Scientist: The target is a DUF7668 domain-containing protein from Gammaproteobacteria, with this sequence: MTVPIVKDEETQQPIPTIWRDTIVKIVDAIRFNNIDDFNAIPYVKGVSEKDAEGFQENIEDYGCRLTNLPDATWQSSTCQWMREYWDALIDLYTVEEGESDLALYLRVHEKGQKFEFEVMSIHVG

The starting minibinder is: MPSLLRFVAGRYLRKQANRRGSEGSVLSFLAFLQRVAAKDPGFRLASYRIERDGGNATLRPRIEPRQ

Here is the predicted structure of the unmutated complex.
């Protein structure tokens, strides 16, 4: 099933299919706390060691271990057009709970015919 | 008008069955919401409360249009 890119300021939309592979790579890099893998992902804004430590601290404060990002996330994760970019909230999954309250907050910028991804935070939400 | 505050808070409130976290995680999320609200031209964080349940906490934000 292909989910299109939608510029609608008024409604949340499902995560476009073409973003999903990159989002999975982002979650894997965070899951394994591998800043080199993270910073090697094409079209993803790099992060500092301090930023990566912050992501890990938020996950540790929640008290669970992330799994790989399963297809189930696409049933609940959403984005919204904000006039110059999309904000996206990706529901994360854990070994202990499965479905969790943790979300990955991404910002997605359109750069010509490509998309650039920025990790903003990981938090309950 | 698009509103990150409404987007983030709305999703949090919708996830009632899974709204759990440590007090630390919930306080970090509150700090995040407060930063988002400060920059939101259309909506504000009118009030909030933190409910505790055993070792977990839940944030209950109230979002209102700015007048």
């Amino acid at each position: 099933m292909t989910v299109p890119i939608v510029k609608d300021e008024e409604t949340q939309q499902p995560i476009p299919t073409i973003w999903r592979d990159t989002i999975v790579k982002i979650v894997d890099a965070i899951r394994f706390n591998n800043i080199d893998d993270f910073n090697a992902i094409p079209y993803v804004k790099g992060v500092s060691e301090k930023d990566a430590e912050g992501f890990q601290e938020n996950i540790e404060d929640y008290g669970c271990r992330l799994t790989n990002l399963p297809d189930a996330t696409w049933q609940s994760s959403t984005c919204q057009w904000m006039r110059e970019y999309w904000d996206a909230l990706i529901d994360l999954y854990t070994v202990e709970e499965g479905e969790s309250d943790l979300a990955l907050y991404l910002r997605v910028h359109e750069k010509g015919q490509k998309f650039e991804f920025e990790v903003m935070s990981i938090h309950v939400g | 008008m698009p509103s990150l505050l409404r987007f983030v808070a709305g999703r949090y409130l919708r996830k009632q069955a899974n709204r759990r976290g440590s007090e630390g995680s919930v306080l970090s999320f509150l700090a995040f919401l407060q930063r988002v609200a400060a920059k939101d031209p259309g909506f504000r964080l009118a009030s909030y409360r933190i409910e505790r349940d055993g070792g977990n906490a839940t944030l209950r934000p109230r979002i209102e249009p700015r007048q």

All structures and binding outcomes here are computational predictions, not measurements.

The first step is P2K, in the binder's opening loop. What happens?

Colleague: Predicted affinity decreases, so the start remains the working design. Binder Pro2 rests against the target's Glu9, Met82 and Arg83, and lysine loses Glu9. Elsewhere, binder Val8 leaves target Leu89, while binder Arg19 gains target Glu99 and Ser100. A compact, uncharged residue may fit better beside target Arg83.

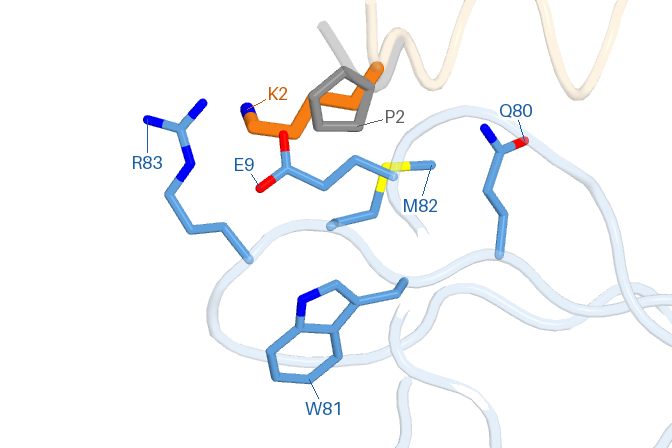
P2K, with the old side chain gray, the new one orange, and target residues including Glu9, Met82 and Arg83 blue. Only one of the repeated predictions is pictured each time, with dashes for its possible hydrogen bonds; the description keeps to bonds found in a majority of the models.

Scientist: What about G24R, in the second helix?

Colleague: That is predicted to be advantageous, and it joins the working design. Glycine has no lasting contact with the target, whereas arginine lies against target Asp61 and forms a salt bridge with it. The gain probably comes from giving this acidic residue a long, positive neighbour.

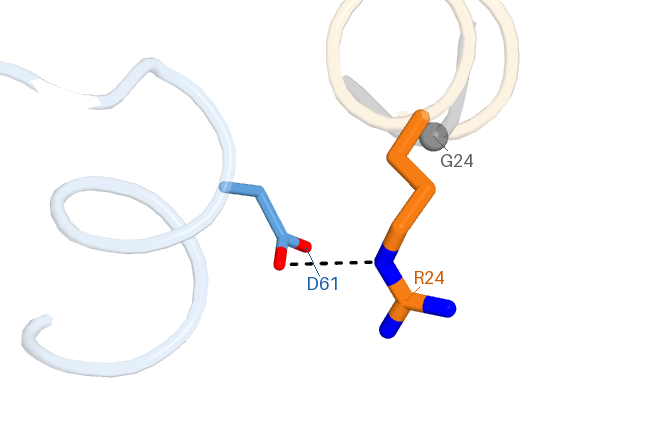
G24R beside target Asp61.

Scientist: How does R19S fare, in the loop between the helices?

Colleague: Predicted affinity is about level, and the binder keeps Arg19. Arginine only grazes target Asp101 in this design, as does serine, so there seems little to lose.

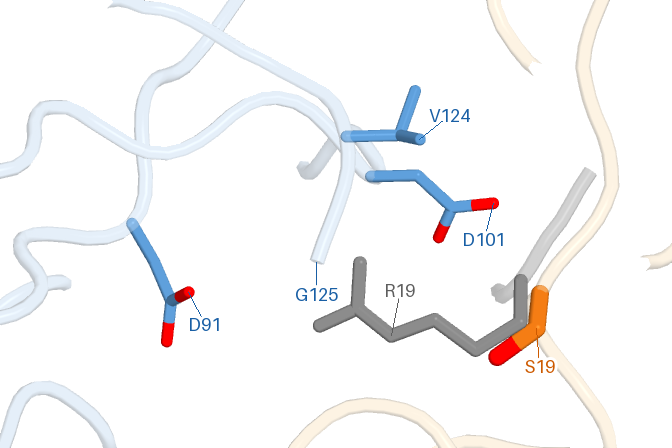
R19S with target Asp91, Asp101, Val124 and Gly125.

Scientist: And R19A?

Colleague: This change is predicted to be damaging and is dropped. Alanine also just brushes target Asp101, so the contacts don't explain why it differs from serine. The loop may prefer a polar residue here.

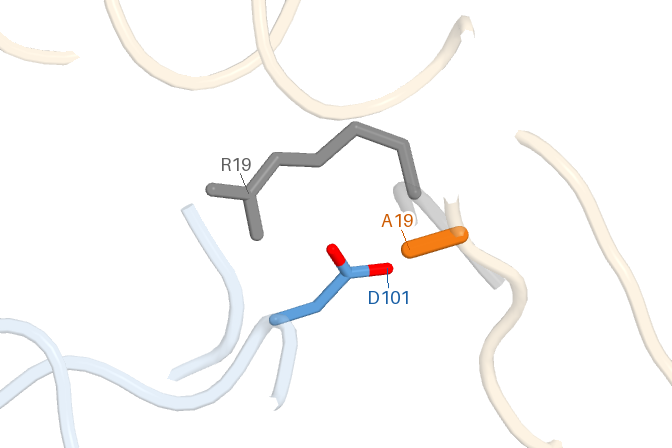
R19A near target Asp101, with the old binder laid onto the new pose.

Scientist: Back in the opening loop, what does P2R do?

Colleague: Predicted affinity decreases sharply, so Pro2 stays. Arginine still touches the target's Glu9 and Met82, but it puts a positive charge near target Arg83, where proline simply packs. Repulsion is a plausible cause, consistent with lysine also doing poorly.

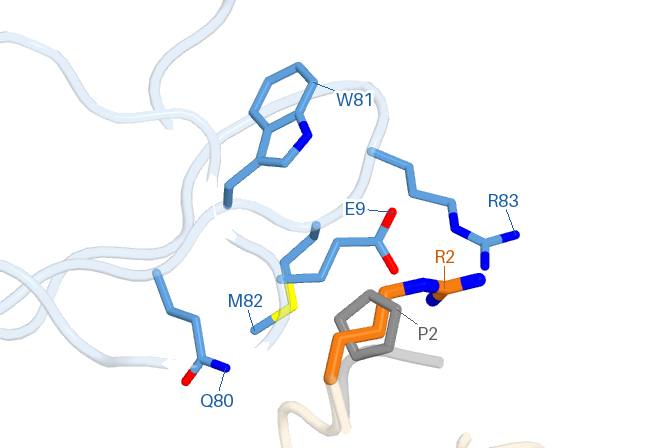
P2R with target Glu9, Met82 and Arg83.

Scientist: Next is L4D, in the first helix.

Colleague: It is predicted to be severely damaging and is discarded. Binder Leu4 sits against the target's Met82, Asp87 and Tyr105, and with aspartate the binder cannot be placed reliably. The change probably costs hydrophobic packing while bringing a negative charge toward target Asp87.

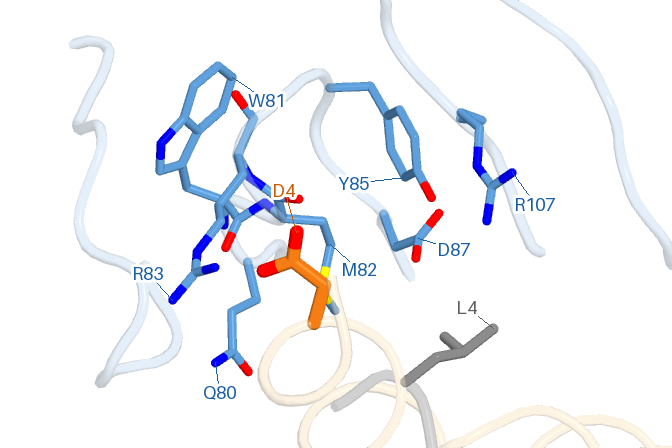
L4D laid onto the earlier design's pose, near target Met82, Arg83 and Asp87.

Scientist: What comes of L4Y?

Colleague: Predicted affinity decreases, though less steeply, and leucine remains. Tyrosine keeps the target's Asp87 and Tyr105, loses Met82, reaches Leu89 and hydrogen bonds to His123. New contacts need not mean a better fit: the bulky, rigid ring may suit this site less than an aliphatic chain.

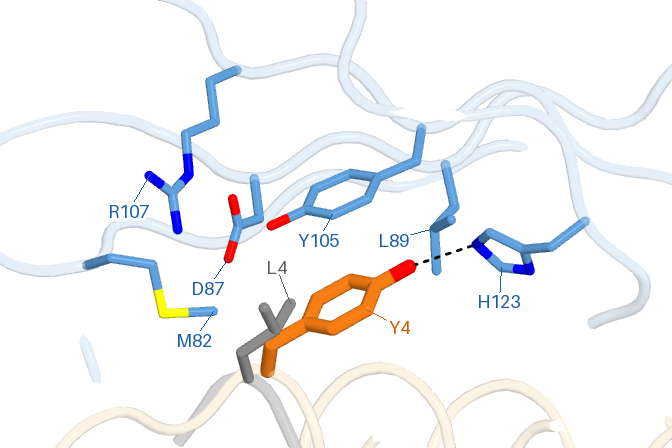
L4Y among target Met82, Asp87, Leu89, Tyr105 and His123.

Scientist: How about R24K?

Colleague: Lysine is predicted to be tolerated, with no clear gain, so the working design retains Arg24. It still lies against target Asp61, but without the salt bridge. That suggests a long, positive side chain near the aspartate is enough, even without that particular bond.

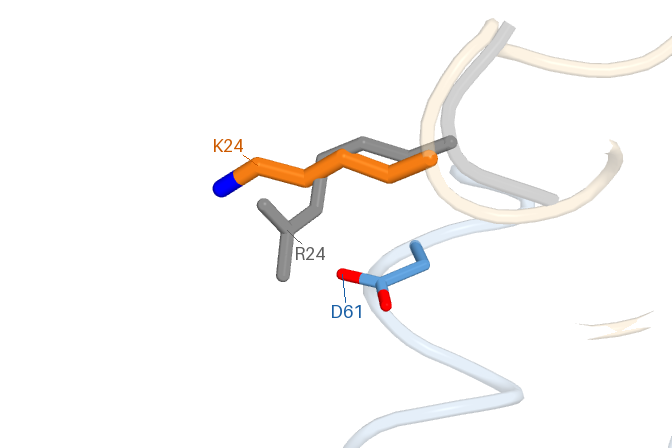
R24K beside target Asp61.

Scientist: What follows from F7E, in the first helix?

Colleague: A large decrease in predicted affinity, so Phe7 is kept. Its ring nestles among the target's Gln12, Thr78, Cys79, Gln80, Met82, Asp87, Ala88 and Leu89, mostly strand residues. The glutamate variant has no dependable bound position. It likely gives up that broad packing and would have to bury a charge near target Asp87.

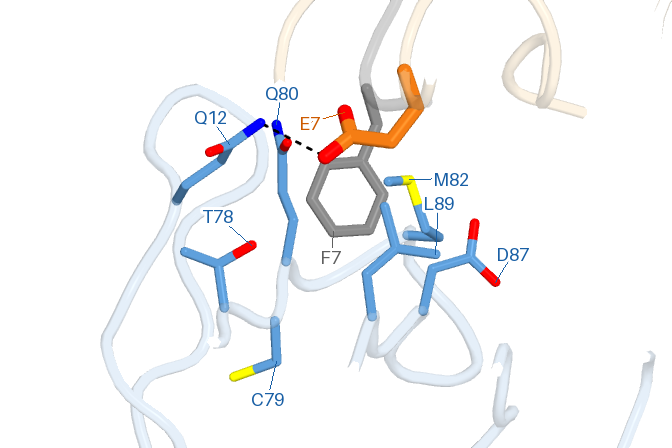
F7E with target Gln12, Thr78, Gln80, Met82, Asp87 and Leu89.

Scientist: Further along that helix, what does Y12S do?

Colleague: It is predicted to be damaging and is set aside. Binder Tyr12 leans on Gly125, at the end of the target chain, while serine holds no lasting contact. Binder Arg11 also loses its hydrogen bond to the backbone of target Ser76. Serine is presumably too short to span the gap.

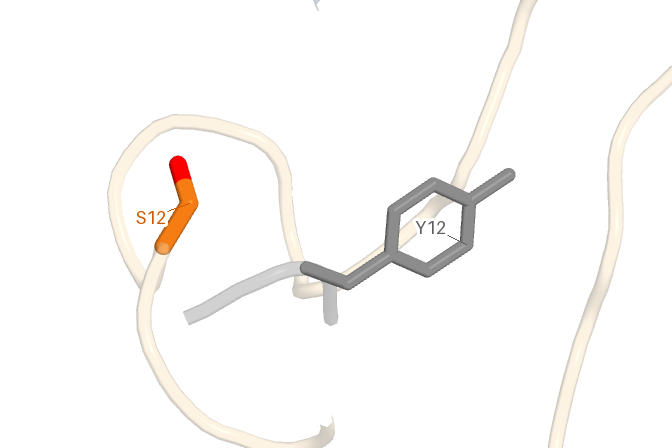
Y12S, with the old binder laid onto the new pose and no target residue near enough to draw.

Scientist: And Y12H?

Colleague: Again predicted affinity decreases, and Tyr12 stays. Histidine only skims target Gly125. Taken with serine, this suggests the position needs tyrosine's reach, which a smaller ring cannot supply.

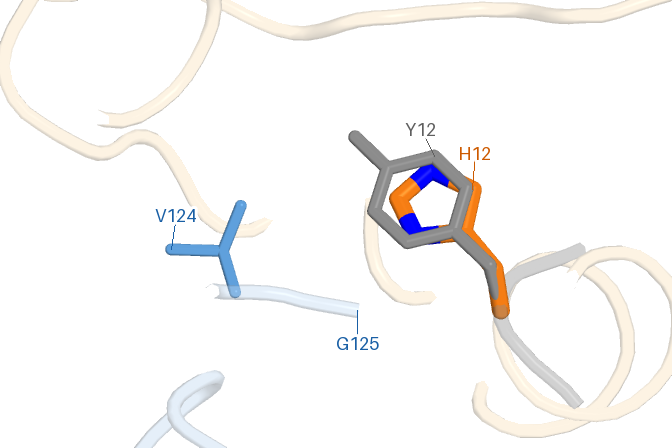
Y12H near target Val124 and Gly125.

Scientist: What about its neighbour, with R11H?

Colleague: Predicted affinity increases, and His11 enters the working design. Arginine forms a salt bridge with target Asp91, touches Leu89 and hydrogen bonds to the target backbone at Ser76 and Gly125. Histidine keeps Leu89, adds target Thr78 and hydrogen bonds to Asp91. Meanwhile, binder Tyr12 gains target Val124, and binder Lys15 settles against target Asp101 and bonds to its backbone. A compact polar ring may let the helix seat better while still pairing with the acid.

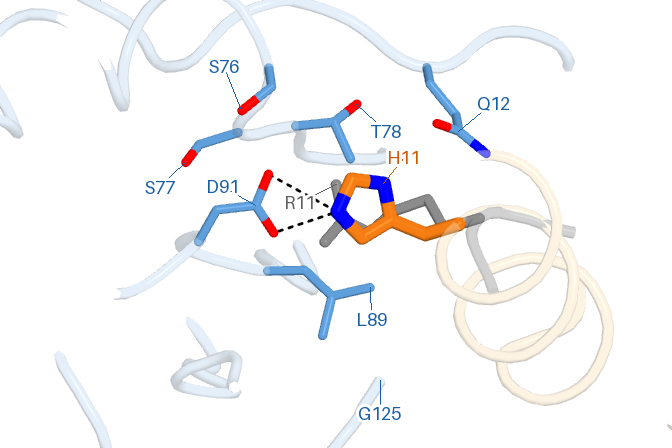
R11H with target Ser76, Thr78, Leu89, Asp91 and Gly125.

Scientist: In the second helix, how does F32Y turn out?

Colleague: It is predicted to be advantageous and is carried forward. Phenylalanine touches the target's Tyr105 and His123, and tyrosine keeps only His123, so local packing doesn't explain the gain. Further away, binder Arg19 gains a salt bridge to target Asp101, contact with Ser100 and a hydrogen bond to the Glu99 backbone, while binder Tyr12 and Lys15 lose some contacts. The benefit may lie in that rearrangement or in the added hydroxyl.

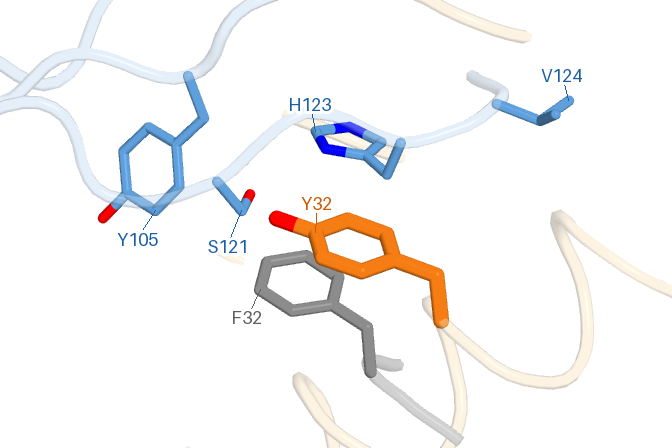
F32Y with target Tyr105, Ser121, His123 and Val124.

Scientist: The next step is L4I.

Colleague: Predicted affinity hardly moves, and Leu4 remains. Both side chains lie against the target's Asp87 and Tyr105. Binder Lys15 regains packing with target Asp101 as binder His11 loses target Thr78. Set beside aspartate and tyrosine, this points to a preference for a medium-sized aliphatic residue.

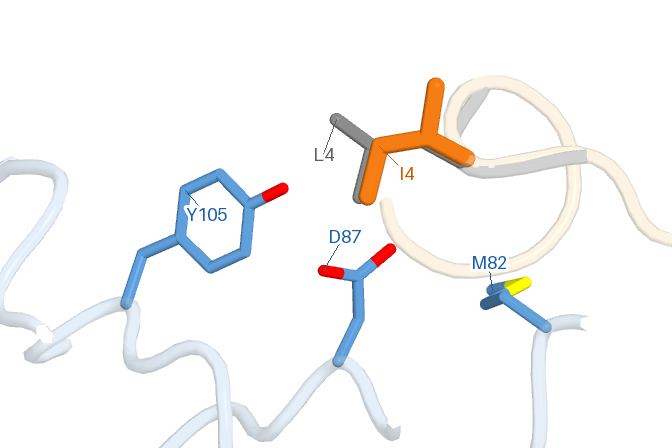
L4I with target Met82, Asp87 and Tyr105.

Scientist: What does Y32S do?

Colleague: That change is predicted to be tolerated, though the working design keeps Tyr32. Serine scarcely reaches target His123, which tyrosine rests against, and binder Lys15 gains a hydrogen bond to the backbone of target Gly125. The ring therefore looks dispensable. Serine and tyrosine share a hydroxyl that phenylalanine lacks, so polarity may count for more than size.

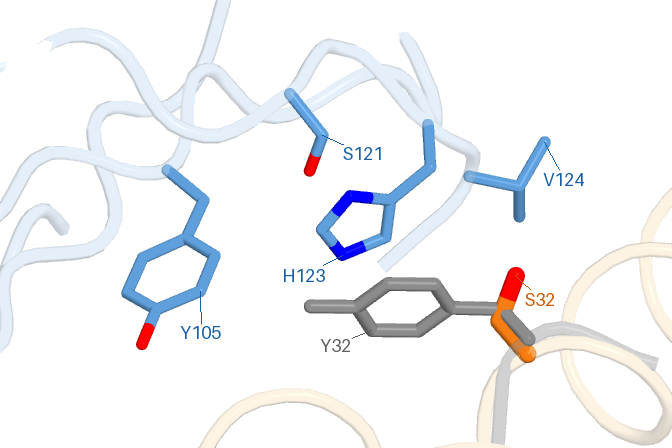
Y32S near target Tyr105, Ser121 and His123.

Scientist: And V8Y, in the first helix?

Colleague: Predicted affinity decreases steeply, so Val8 stays. Valine makes only glancing contact with target Leu89. Tyrosine presses against the target's Leu89 and Tyr105, while binder Ser28 loses target Val124. The large ring may act as a wedge, disturbing how the helices sit.

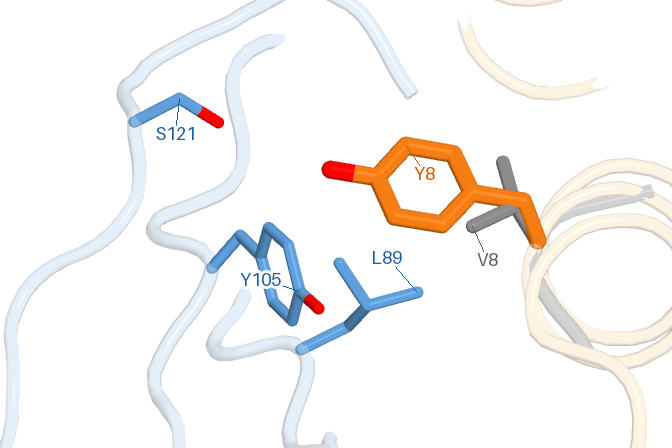
V8Y with target Leu89, Tyr105 and Ser121.

Scientist: What happens with N18R, at the end of that helix?

Colleague: Predicted affinity increases, and Arg18 is adopted. Asparagine has no stable partner on the target, whereas arginine forms salt bridges with the target's Asp91 and Glu99. Binder Arg14 also comes to rest against target Gln12. Length and positive charge probably let this position reach an acidic patch that asparagine misses.

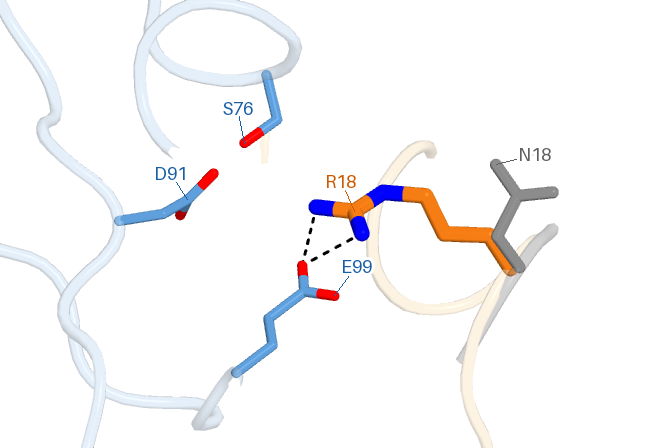
N18R with target Ser76, Asp91 and Glu99.

Scientist: How does S28A fare, in the second helix?

Colleague: It is predicted to be tolerated without benefit, so Ser28 remains. Either residue sits against target Val124, suggesting that the hydroxyl adds little here.

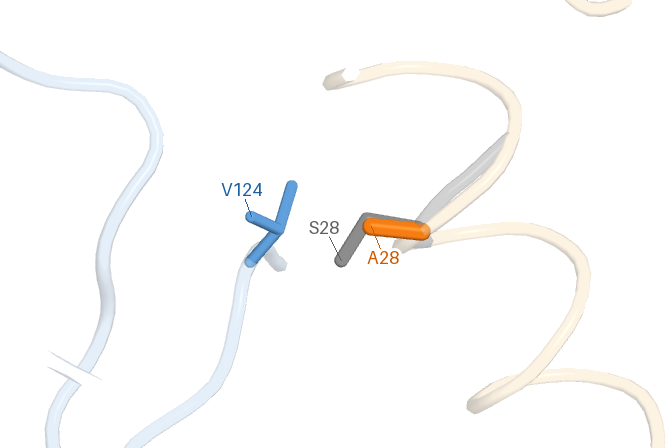
S28A beside target Val124.

Scientist: And L4I, now that the binder carries Arg18?

Colleague: Predicted affinity is again essentially unchanged, and leucine is kept. Isoleucine preserves contact with the target's Asp87 and Tyr105. Binder Ser28 loses target Val124 at no evident cost.

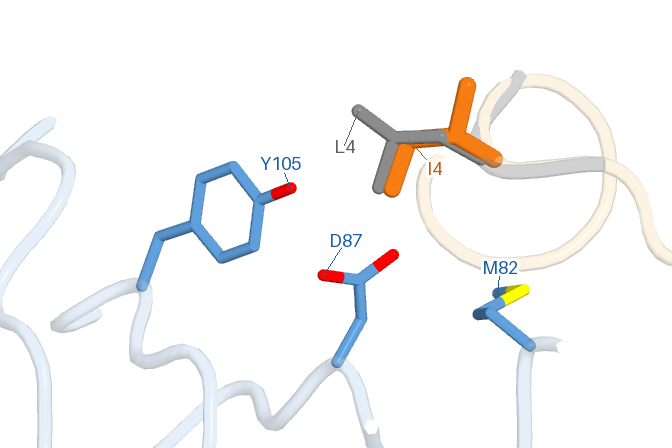
L4I in the Arg18 binder, with target Met82, Asp87 and Tyr105.

Scientist: Which design ranks best overall?

Colleague: The one combining R11H, N18R, G24R and F32Y: MPSLLRFVAGHYLRKQARRRGSERSVLSFLAYLQRVAAKDPGFRLASYRIERDGGNATLRPRIEPRQ

Its predicted affinity is far above that of the start, and its interface is modelled with confidence.

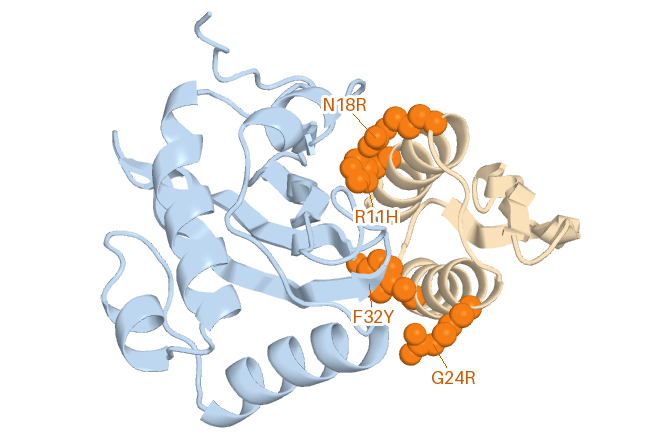
The whole final complex, with the target pale blue, the binder pale orange, and the side chains changed by R11H, N18R, G24R and F32Y as orange spheres.

Scientist: So what does this target want from a binder?

Colleague: The predictions favor close, uncharged packing at the start of the binder. That means Pro2 beside the target's Met82 and Arg83, leucine or isoleucine at position 4 against target Tyr105, the Phe7 ring on the target's strands, and a small residue such as valine at position 8.

They also favor long, positive side chains facing the target's acids. In the final model, binder Lys15, Arg18 and Arg19 together meet target Asp91, Glu97, Glu99 and Asp101, although serine at 19 is tolerated in an earlier design. Arginine or lysine at binder position 24 suits target Asp61. At position 11, however, compact histidine is preferred to arginine beside target Asp91.

Near the end of the target chain, the predictions favor binder Tyr12 against target Gly125 and accept serine or alanine at position 28. At position 32 they prefer tyrosine, which hydrogen bonds to target His123 in the final model, over phenylalanine, with serine doing about as well as tyrosine.

In the binder, they argue against positive charge at 2, acids at 4 or 7, bulky tyrosine at 4 or 8, smaller residues at 12 and alanine at 19.